Client: The target is the inhibitor of the KinA sporulation pathway, a predicted exonuclease from the Terrabacteria group.

Target sequence: MRFIIVDLEATCRESGMPREEMEIIEIGAVELLSPIAEPTREFSRFVRPTLNPELSAFCTQLTGISQRDVDRAEGFSTVFPAFLDWIGPEPYTLCSWGAYDLTQFLQDLARHGLTPPPAFNATRHLNLKKRFADKLGTRPLGMATALRHVGLPLLGRHHRGIDDAYNIAALARLIL

Starting minibinder: QSFFNFDKEAEKKFWKLYKFYREGKKEEFKELLKTFSKEQLEEMNDNFDPDYADAFFDYIDETLR

Co-folded model of the target and the binder:
């Protein structure tokens, strides 16, 4: 069983914003062919938001994703099929650090009139935050805290989807 | 199967909690935090936008300690 480890970035504001107004602006993912494998492939694409096309200063500062990055990007209706093509037809488990990324995918899919793939549901999705907590006997930990707990470095830029997907993969290899 | 079991009223209350955290209103934060069940806090930790979450959930844990 191979694992697709995904991390999303979405539009955000410092004061918060309604979930229904949040839109994916980055899909970062890596592939693990087995529980102990190194990542074999990566997917990294920005996504142009539609409801709130102007990024807040907070969002840009937090993620490092610029207005120019999203303005030049394709919309979700183009990027998500490309993500599925990258995943390919072979069976997989969709994984993320927490349930948020699945919920955000489902919201954006519905907004764009796209049908969720079979692996994109709560019964098939693997919540690595919960699995880590259960296996190590901790409370649920944020990704950066979990890395420190097991003595692994935080690689790249935290809150960039592709960099965090690699960090989550390093944690996943300890608990899959 | 859509994920609609997330309590929207609890989410609104949680954003109010976040506002008290940002504003440094420690007593108001503590009083509001008491109104959350352990299950609500776990659900929010798991489903809340991680862009807001990392330091904030550490602060919640410290306050409950």
């Amino acid at each position: 069983m191979r694992f697709i480890i995904v991390d999303l970035e979405a539009t955000c504001r410092e004061s918060g914003m309604p979930r229904e107004e949040m839109e994916i602006i980055e899909i970062g993912a890596v592939e693990l062919l087995s529980p102990i494998a190194e990542p074999t492939r990566e997917f990294s694409r920005f996504v142009r938001p539609t409801l709130n096309p102007e990024l807040s200063a907070f969002c840009t500062q937090l993620t490092g994703i610029s207005q120019r990055d999203v303005d030049r990007a394709e919309g979700f209706s183009t990027v998500f099929p490309a993500f599925l093509d990258w995943i390919g037809p072979e069976p997989y488990t969709l994984c993320s650090w927490g349930a948020y990324d699945l919920t955000q995918f489902l919201q954006d899919l519905a907004r764009h009139g796209l049908t969720p793939p079979p692996a994109f549901n709560a019964t098939r999705h693997l919540n690595l935050k919960k699995r880590f907590a259960d296996k190590l006997g901790t409370r649920p930990l944020g990704m950066a805290t979990a890395l420190r707990h097991v003595g692994l470095p935080l690689l790249g830029r935290h809150h960039r989807g592709i960099d965090d997907a690699y960090n989550i993969a390093a944690l996943a290899r300890l608990i899959l | 199967q859509s994920f609609f079991n997330f309590d929207k009223e609890a989410e609104k209350k949680f954003w109010k909690l976040y506002k008290f955290y940002r504003e440094g209103k420690k007593e108001e934060f503590k009083e509001l935090l008491k109104t959350f069940s352990k299950e609500q806090l776990e659900e929010m930790n798991d489903n809340f936008d991680p862009d807001y979450a990392d330091a904030f959930f550490d602060y919640i844990d410290e306050t409950l300690r």

Consultant: All the structures and binding effects here come from computation rather than measurement.

Client: If we make F4Y, A55G and D61Y in the binder, do we lose affinity?

Consultant: No, we're predicted to gain it, so this becomes the parent sequence. Y4 settles against target R19, where F4 had no lasting contact. Y61 lies against target R139 but gives up the aspartate's salt bridge, and position 55 stays off the interface. Aromatic rings suit arginine's flat, charged end, though no single mutation can take the credit.

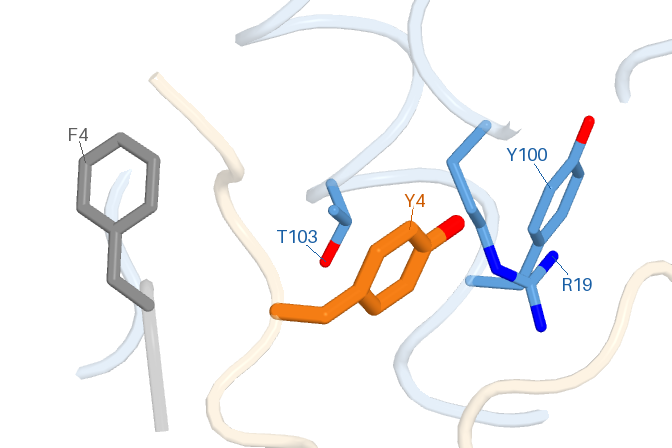
F4Y near target R19, Y100 and T103, with the old binder overlaid on the new pose; old side chains are gray, new ones orange and target residues blue. These views use one predicted model apiece and draw its polar contacts as dashes; the text goes by what most predictions agree on, which may be fewer bonds.

Client: Do F48W and D51G improve binding to the target?

Consultant: No, they're predicted to be roughly neutral, so the parent stays. Either ring at 48 only grazes target R19 and Y100. Glycine removes a negative charge beside target E9, but also loses D51's hydrogen bond to target H159 and most of its contact with L62. Those effects may cancel.

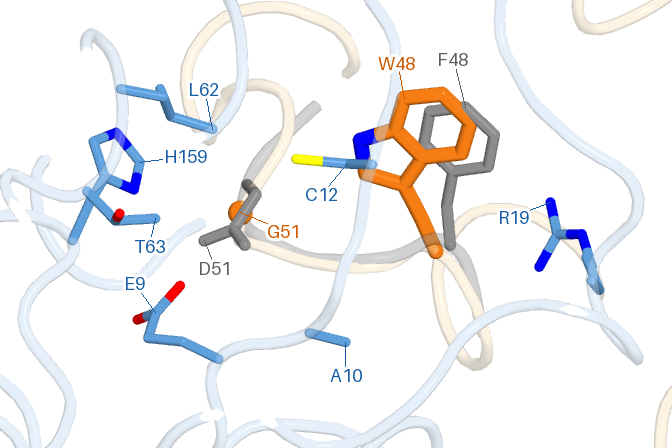
D51G and F48W, with target E9, R19, L62 and H159.

Client: How's binding affected by F3T, F48L and D51F?

Consultant: It isn't, really, in the prediction, and we keep the parent. F51 nestles among target A10, C12, M22, L62 and Y100, a largely nonpolar pocket, and L48 rests on target R19. However, T3 gives up F3's contacts with target L106, Q107 and A110, and binder Y52 loses several of its own, perhaps crowded by the new ring.

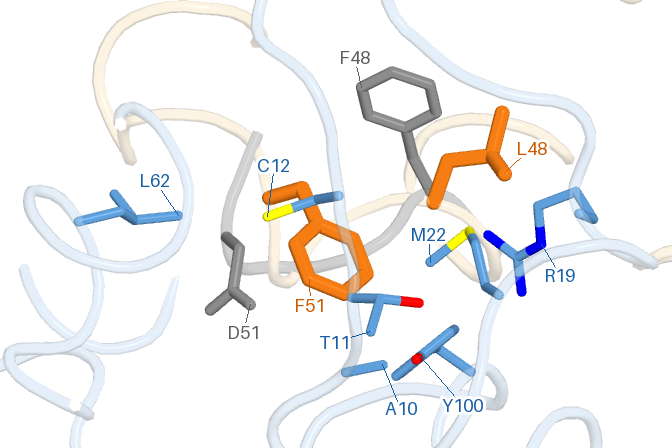
D51F and F48L, with target C12, R19, M22, L62 and Y100.

Client: If we make D49E, do we lose affinity?

Consultant: No, predicted affinity is kept, and the parent is unchanged. Both acids lie against target M22 and Y100. The longer glutamate brings its charge near target E9 without finding a new partner.

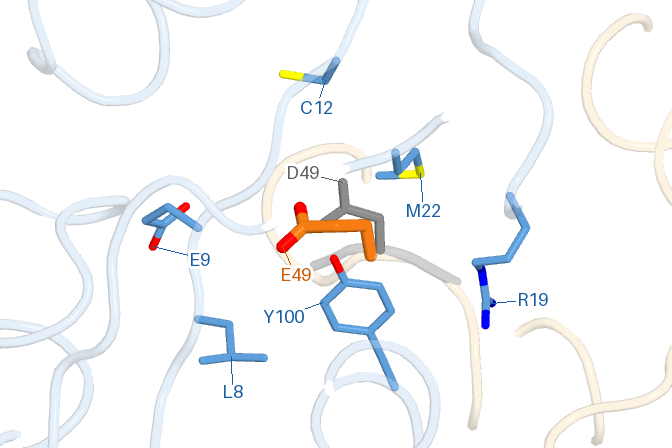
D49E, with target E9, M22 and Y100.

Client: Do F3L and N45Y improve binding?

Consultant: No, they make predicted binding worse, and we drop them. In the parent, F3 sits on the target helix carrying L106, and N45 forms backbone and side-chain hydrogen bonds with target K129. The mutant can't be placed reliably, so I can't say which contacts fail.

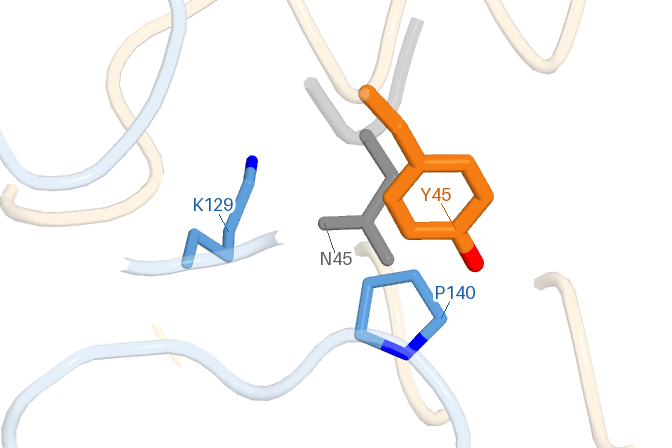
N45Y, with target K129 and P140.

Client: How's binding affected by Y18W and D49P?

Consultant: Positively, in the model, and both carry forward. Y18 only brushed the target, whereas W18 hydrogen-bonds to the backbone of target E14. P49 keeps the contacts with target M22 and Y100 and adds R19. Binder W15 also gains a hydrogen bond to target M17's backbone. Proline may suit these greasy neighbours and stiffen the loop, but its share can't be separated from tryptophan's.

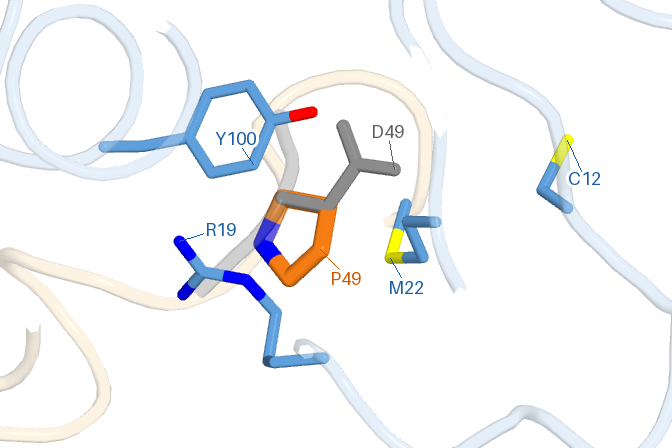
D49P, with target C12, R19, M22 and Y100.

Client: If we make F3N and D51Y in this new parent, do we lose affinity?

Consultant: Yes, predicted affinity falls, so neither is kept. N3 loses F3's contact with target L106 and Q107. Y51 reaches target C12 and M22, but lets go of L62 and H159. Since threonine at 3 with phenylalanine at 51 was tolerated, neither losing one ring nor adding the other is enough to explain this.

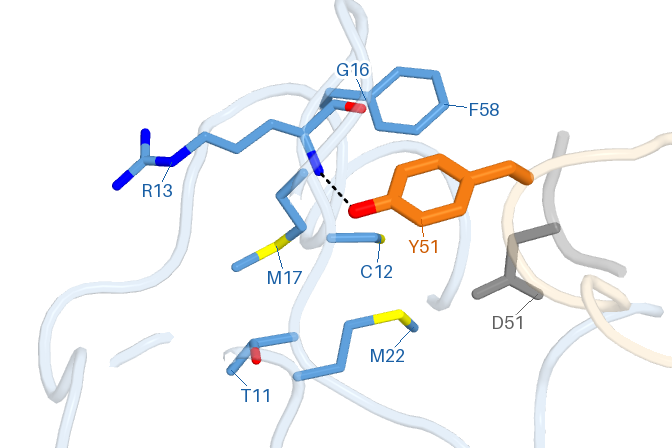
D51Y near target C12, M22 and F58, with the old binder overlaid on the new pose.

Client: Do F3Y and D58N improve binding?

Consultant: No, they look roughly neutral in the prediction, and the parent stands. Y3 still meets target L106, though not Q107. Binder D58 had a salt bridge with target R139 and a hydrogen bond to T145, and N58 hydrogen-bonds to both. That suggests a polar partner is enough there, even without the charge.

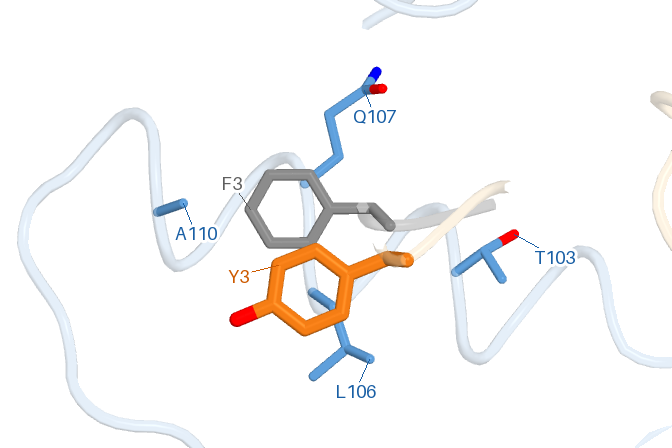
F3Y, with target T103, L106, Q107 and A110.

Client: How's binding affected by F6Y, E11A and Y61W?

Consultant: Negatively, by prediction, so we discard them. Y6 gains contact with target R19, and W61 lies on target R139 as tyrosine did. But binder E11 leaned on R19 and hydrogen-bonded to its backbone, and alanine does neither. The bond from binder W15 to target M17 and the salt bridge from binder D58 also disappear. E11A is a plausible cause, though it isn't isolated.

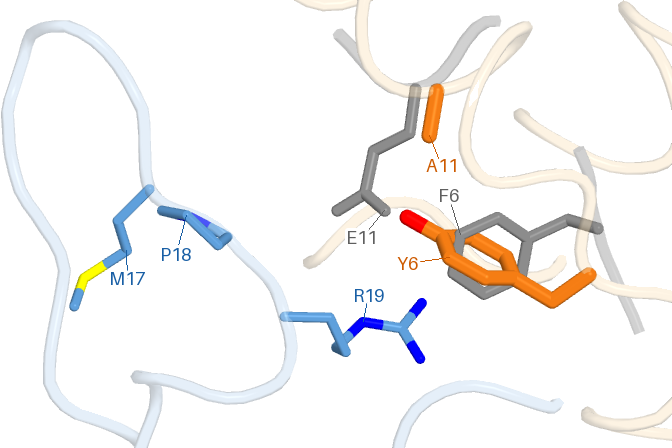
E11A and F6Y, with target M17, P18 and R19.

Client: If we make D58M, do we lose affinity?

Consultant: Yes, computed affinity falls, and the aspartate stays. Methionine replaces neither the salt bridge to target R139 nor the hydrogen bond to T145, and finds no stable contact. Binder D51 also loses its bond to target H159. With asparagine tolerated earlier, this lone mutation suggests that the site wants a short hydrogen-bonding side chain.

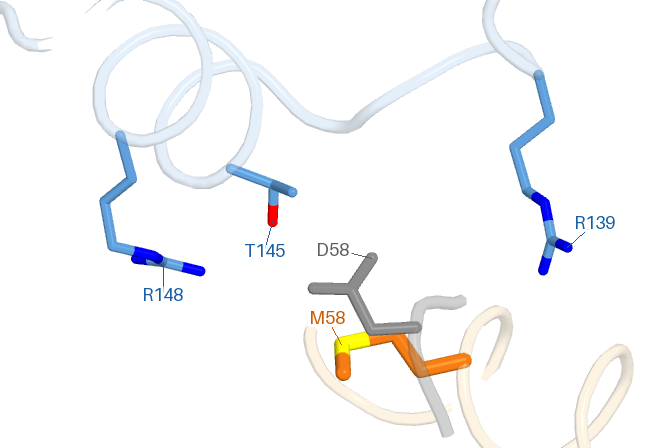
D58M, with target R139, T145 and R148.

Client: Do F3Y, E11A and D51E improve binding?

Consultant: No, they make modelled binding worse, and we keep the parent. Y3 shifts to target A99, L102 and A122. E51 hydrogen-bonds to target A10's backbone, but loses H159 and remains an acid beside E9. A11 again lets go of target R19, while binder K8 loses its salt bridge to target E20 and W15 its bond to M17. The repeat hints that E11 steadies the binder's first helix against the target.

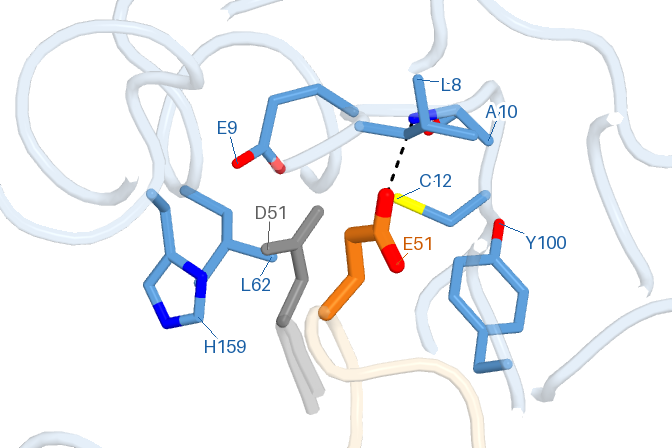
D51E, with target E9, A10, C12, L62 and H159.

Client: How's binding affected by Y4S, N45W and Y52Q?

Consultant: Very negatively, with a large predicted loss, so all are dropped. S4 abandons target R19, and binder P49 comes off it too. W45 keeps only the backbone hydrogen bond to target K129. Q52 still touches target F58, but loses tyrosine's contact with C12 and its hydrogen bond to R13's backbone. Weakening three separate anchors at once probably explains the size of the fall.

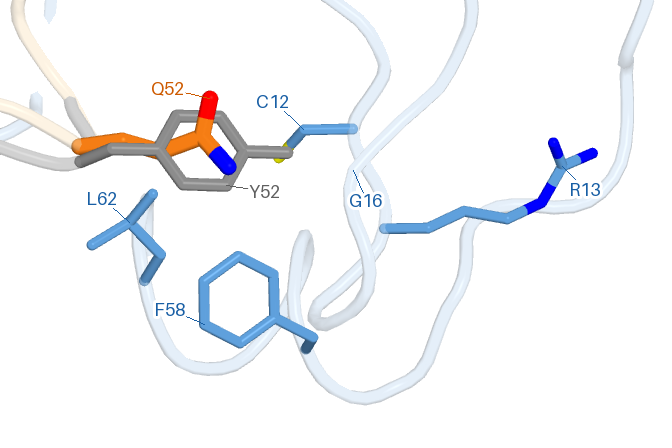
Y52Q, with target C12, R13, G16 and F58.

Client: If we make D51N, Y52F and D54N, do we lose affinity?

Consultant: Yes, it's predicted to fall, and the parent stays. N51 turns the repulsion from target E9 into a hydrogen bond, but loses H159. F52 keeps the ring contacts with target C12 and F58, yet lacks the hydroxyl to bond with R13's backbone. N54 gives up hydrogen bonds to target H158 and H159. Relieving the repulsion apparently can't make up for these losses.

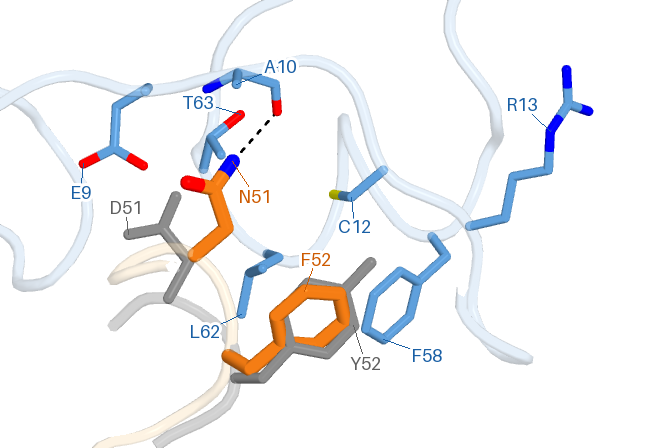
D51N and Y52F, with target E9, C12, R13, F58 and L62.

Client: Do D51N and Y52F improve binding when combined with D58H?

Consultant: No, predicted binding is worse, so we set them aside. N51 now bonds to target A10's backbone, and F52 again misses R13. H58, like methionine, loses target R139 and T145. Every replacement of Y52 so far removes the hydroxyl's bond and fares worse, though always alongside other mutations.

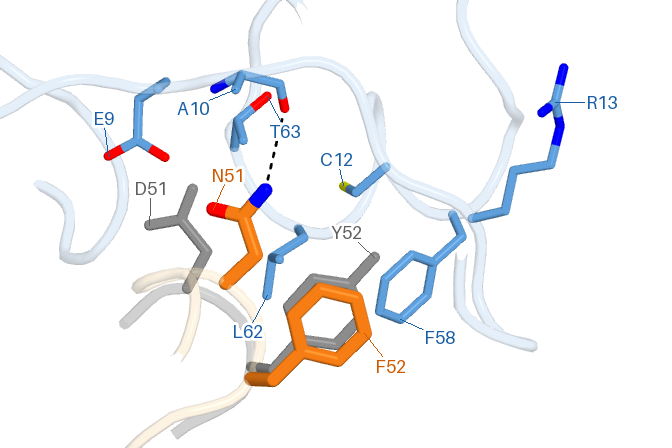
D51N and Y52F, with target A10, C12, R13, F58 and L62.

Client: How's binding affected by N47T?

Consultant: Hardly at all in the prediction, so it isn't adopted. Threonine keeps the backbone hydrogen bond to target R19 and adds one from its side chain, while binder E11 gains a salt bridge to that arginine. Extra polar contacts may earn little because they replace bonds to water.

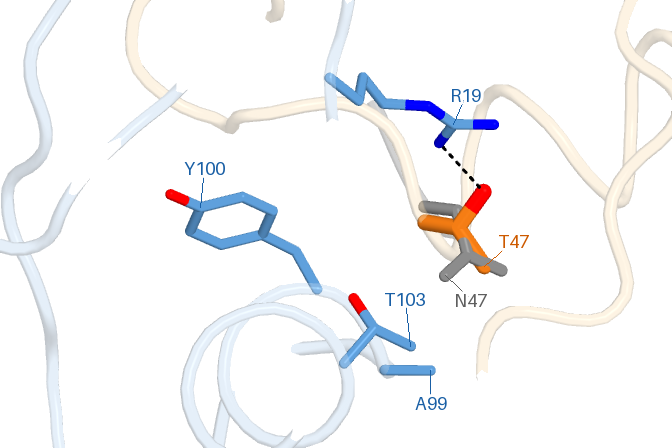
N47T, with target R19, A99, Y100 and T103.

Client: If we make N47V and D51V, do we lose affinity?

Consultant: No, we gain it in the model, and this becomes the parent sequence. V47 retains the backbone bond to target R19. V51 removes the charge beside target E9 and fits against C12, F58 and L62. The gain comes even though binder 51 and 54 lose their hydrogen bonds to the target's histidines. A compact hydrophobic side chain plausibly suits this pocket, where glycine offers little and rings may be too bulky, but V47 could contribute too.

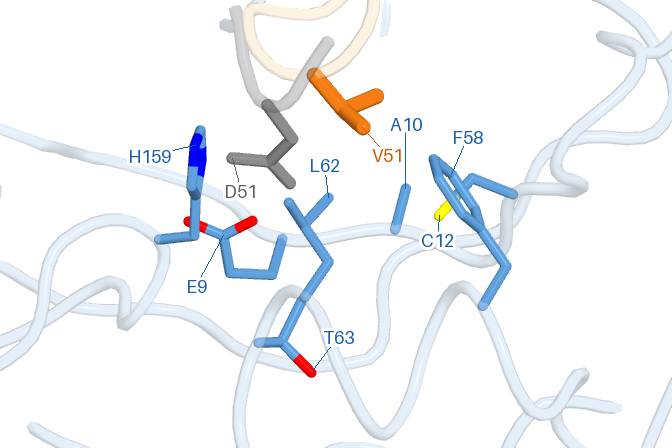
D51V, with target E9, C12, F58, L62 and H159.

Client: Do F48L and E62S improve binding?

Consultant: No, they make predicted binding worse, and we leave them out. F48 only skimmed target R19 and Y100, and leucine skims just Y100. Serine loses binder E62's faint contact with target R139. Nearby contacts shift both ways, so the interface doesn't clearly explain the drop.

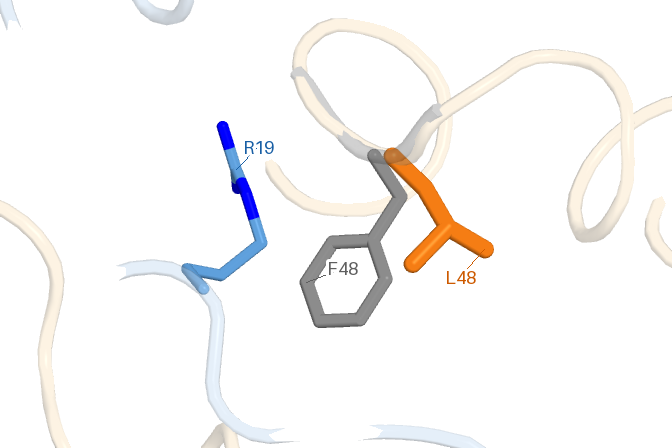
F48L, with target R19.

Client: How's binding affected by A53T?

Consultant: Positively, according to the prediction, so we keep it. Alanine had no lasting target contact, and threonine just brushes target K129, while binder D54 loses a hydrogen bond to target M143's backbone. The contacts don't account for the gain.

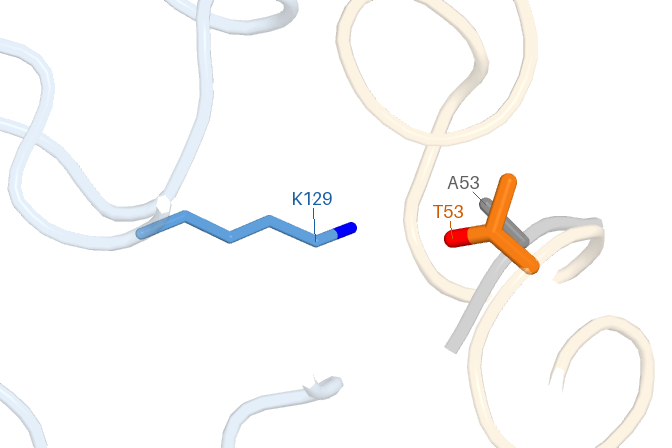
A53T, with target K129.

Client: Which design comes out best overall?

Consultant: The one from that round, carrying F4Y, Y18W, N47V, D49P, D51V, A53T, A55G and D61Y. Its predicted binding is far better than the starting design's, and its interface is modelled with confidence.

Final sequence: QSFYNFDKEAEKKFWKLWKFYREGKKEEFKELLKTFSKEQLEEMNDVFPPVYTDGFFDYIYETLR

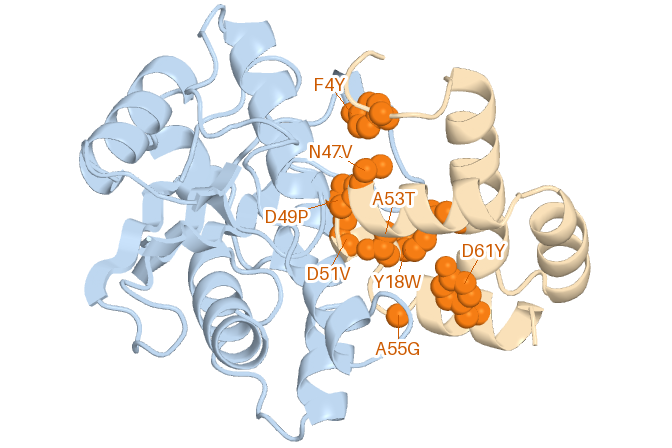
The whole final complex, with the target pale blue, the binder pale orange and side chains that differ from the start as orange spheres.

Client: So what does this target want from a binder?

Consultant: The predictions favor a binder whose residues 45 to 52 form the core of the interface. N45 hydrogen-bonds to target K129, and D46, never varied here, engages target A99, Y100, N127 and K130. Prolines at 49 and 50 rest on target Y100. Position 51 does best as a compact hydrophobe beside target C12, F58 and L62, and 52 as a tyrosine whose hydroxyl reaches target R13's backbone.

Around that core, they favor Y4 and E11 against target R19, tryptophans at 15 and 18 along the target loop from E14 to M17, and tyrosine at 61 against target R139. Position 58 wants aspartate or asparagine for target R139 and T145, and threonine is preferred to alanine at 53, for unclear reasons.

They disfavor methionine or histidine at 58 and, less certainly, an acid beside target E9, alanine at 11, bulky rings at 45 and the loss of Y52's hydroxyl. Most of those mutations come in groups, so the evidence for each alone is tentative.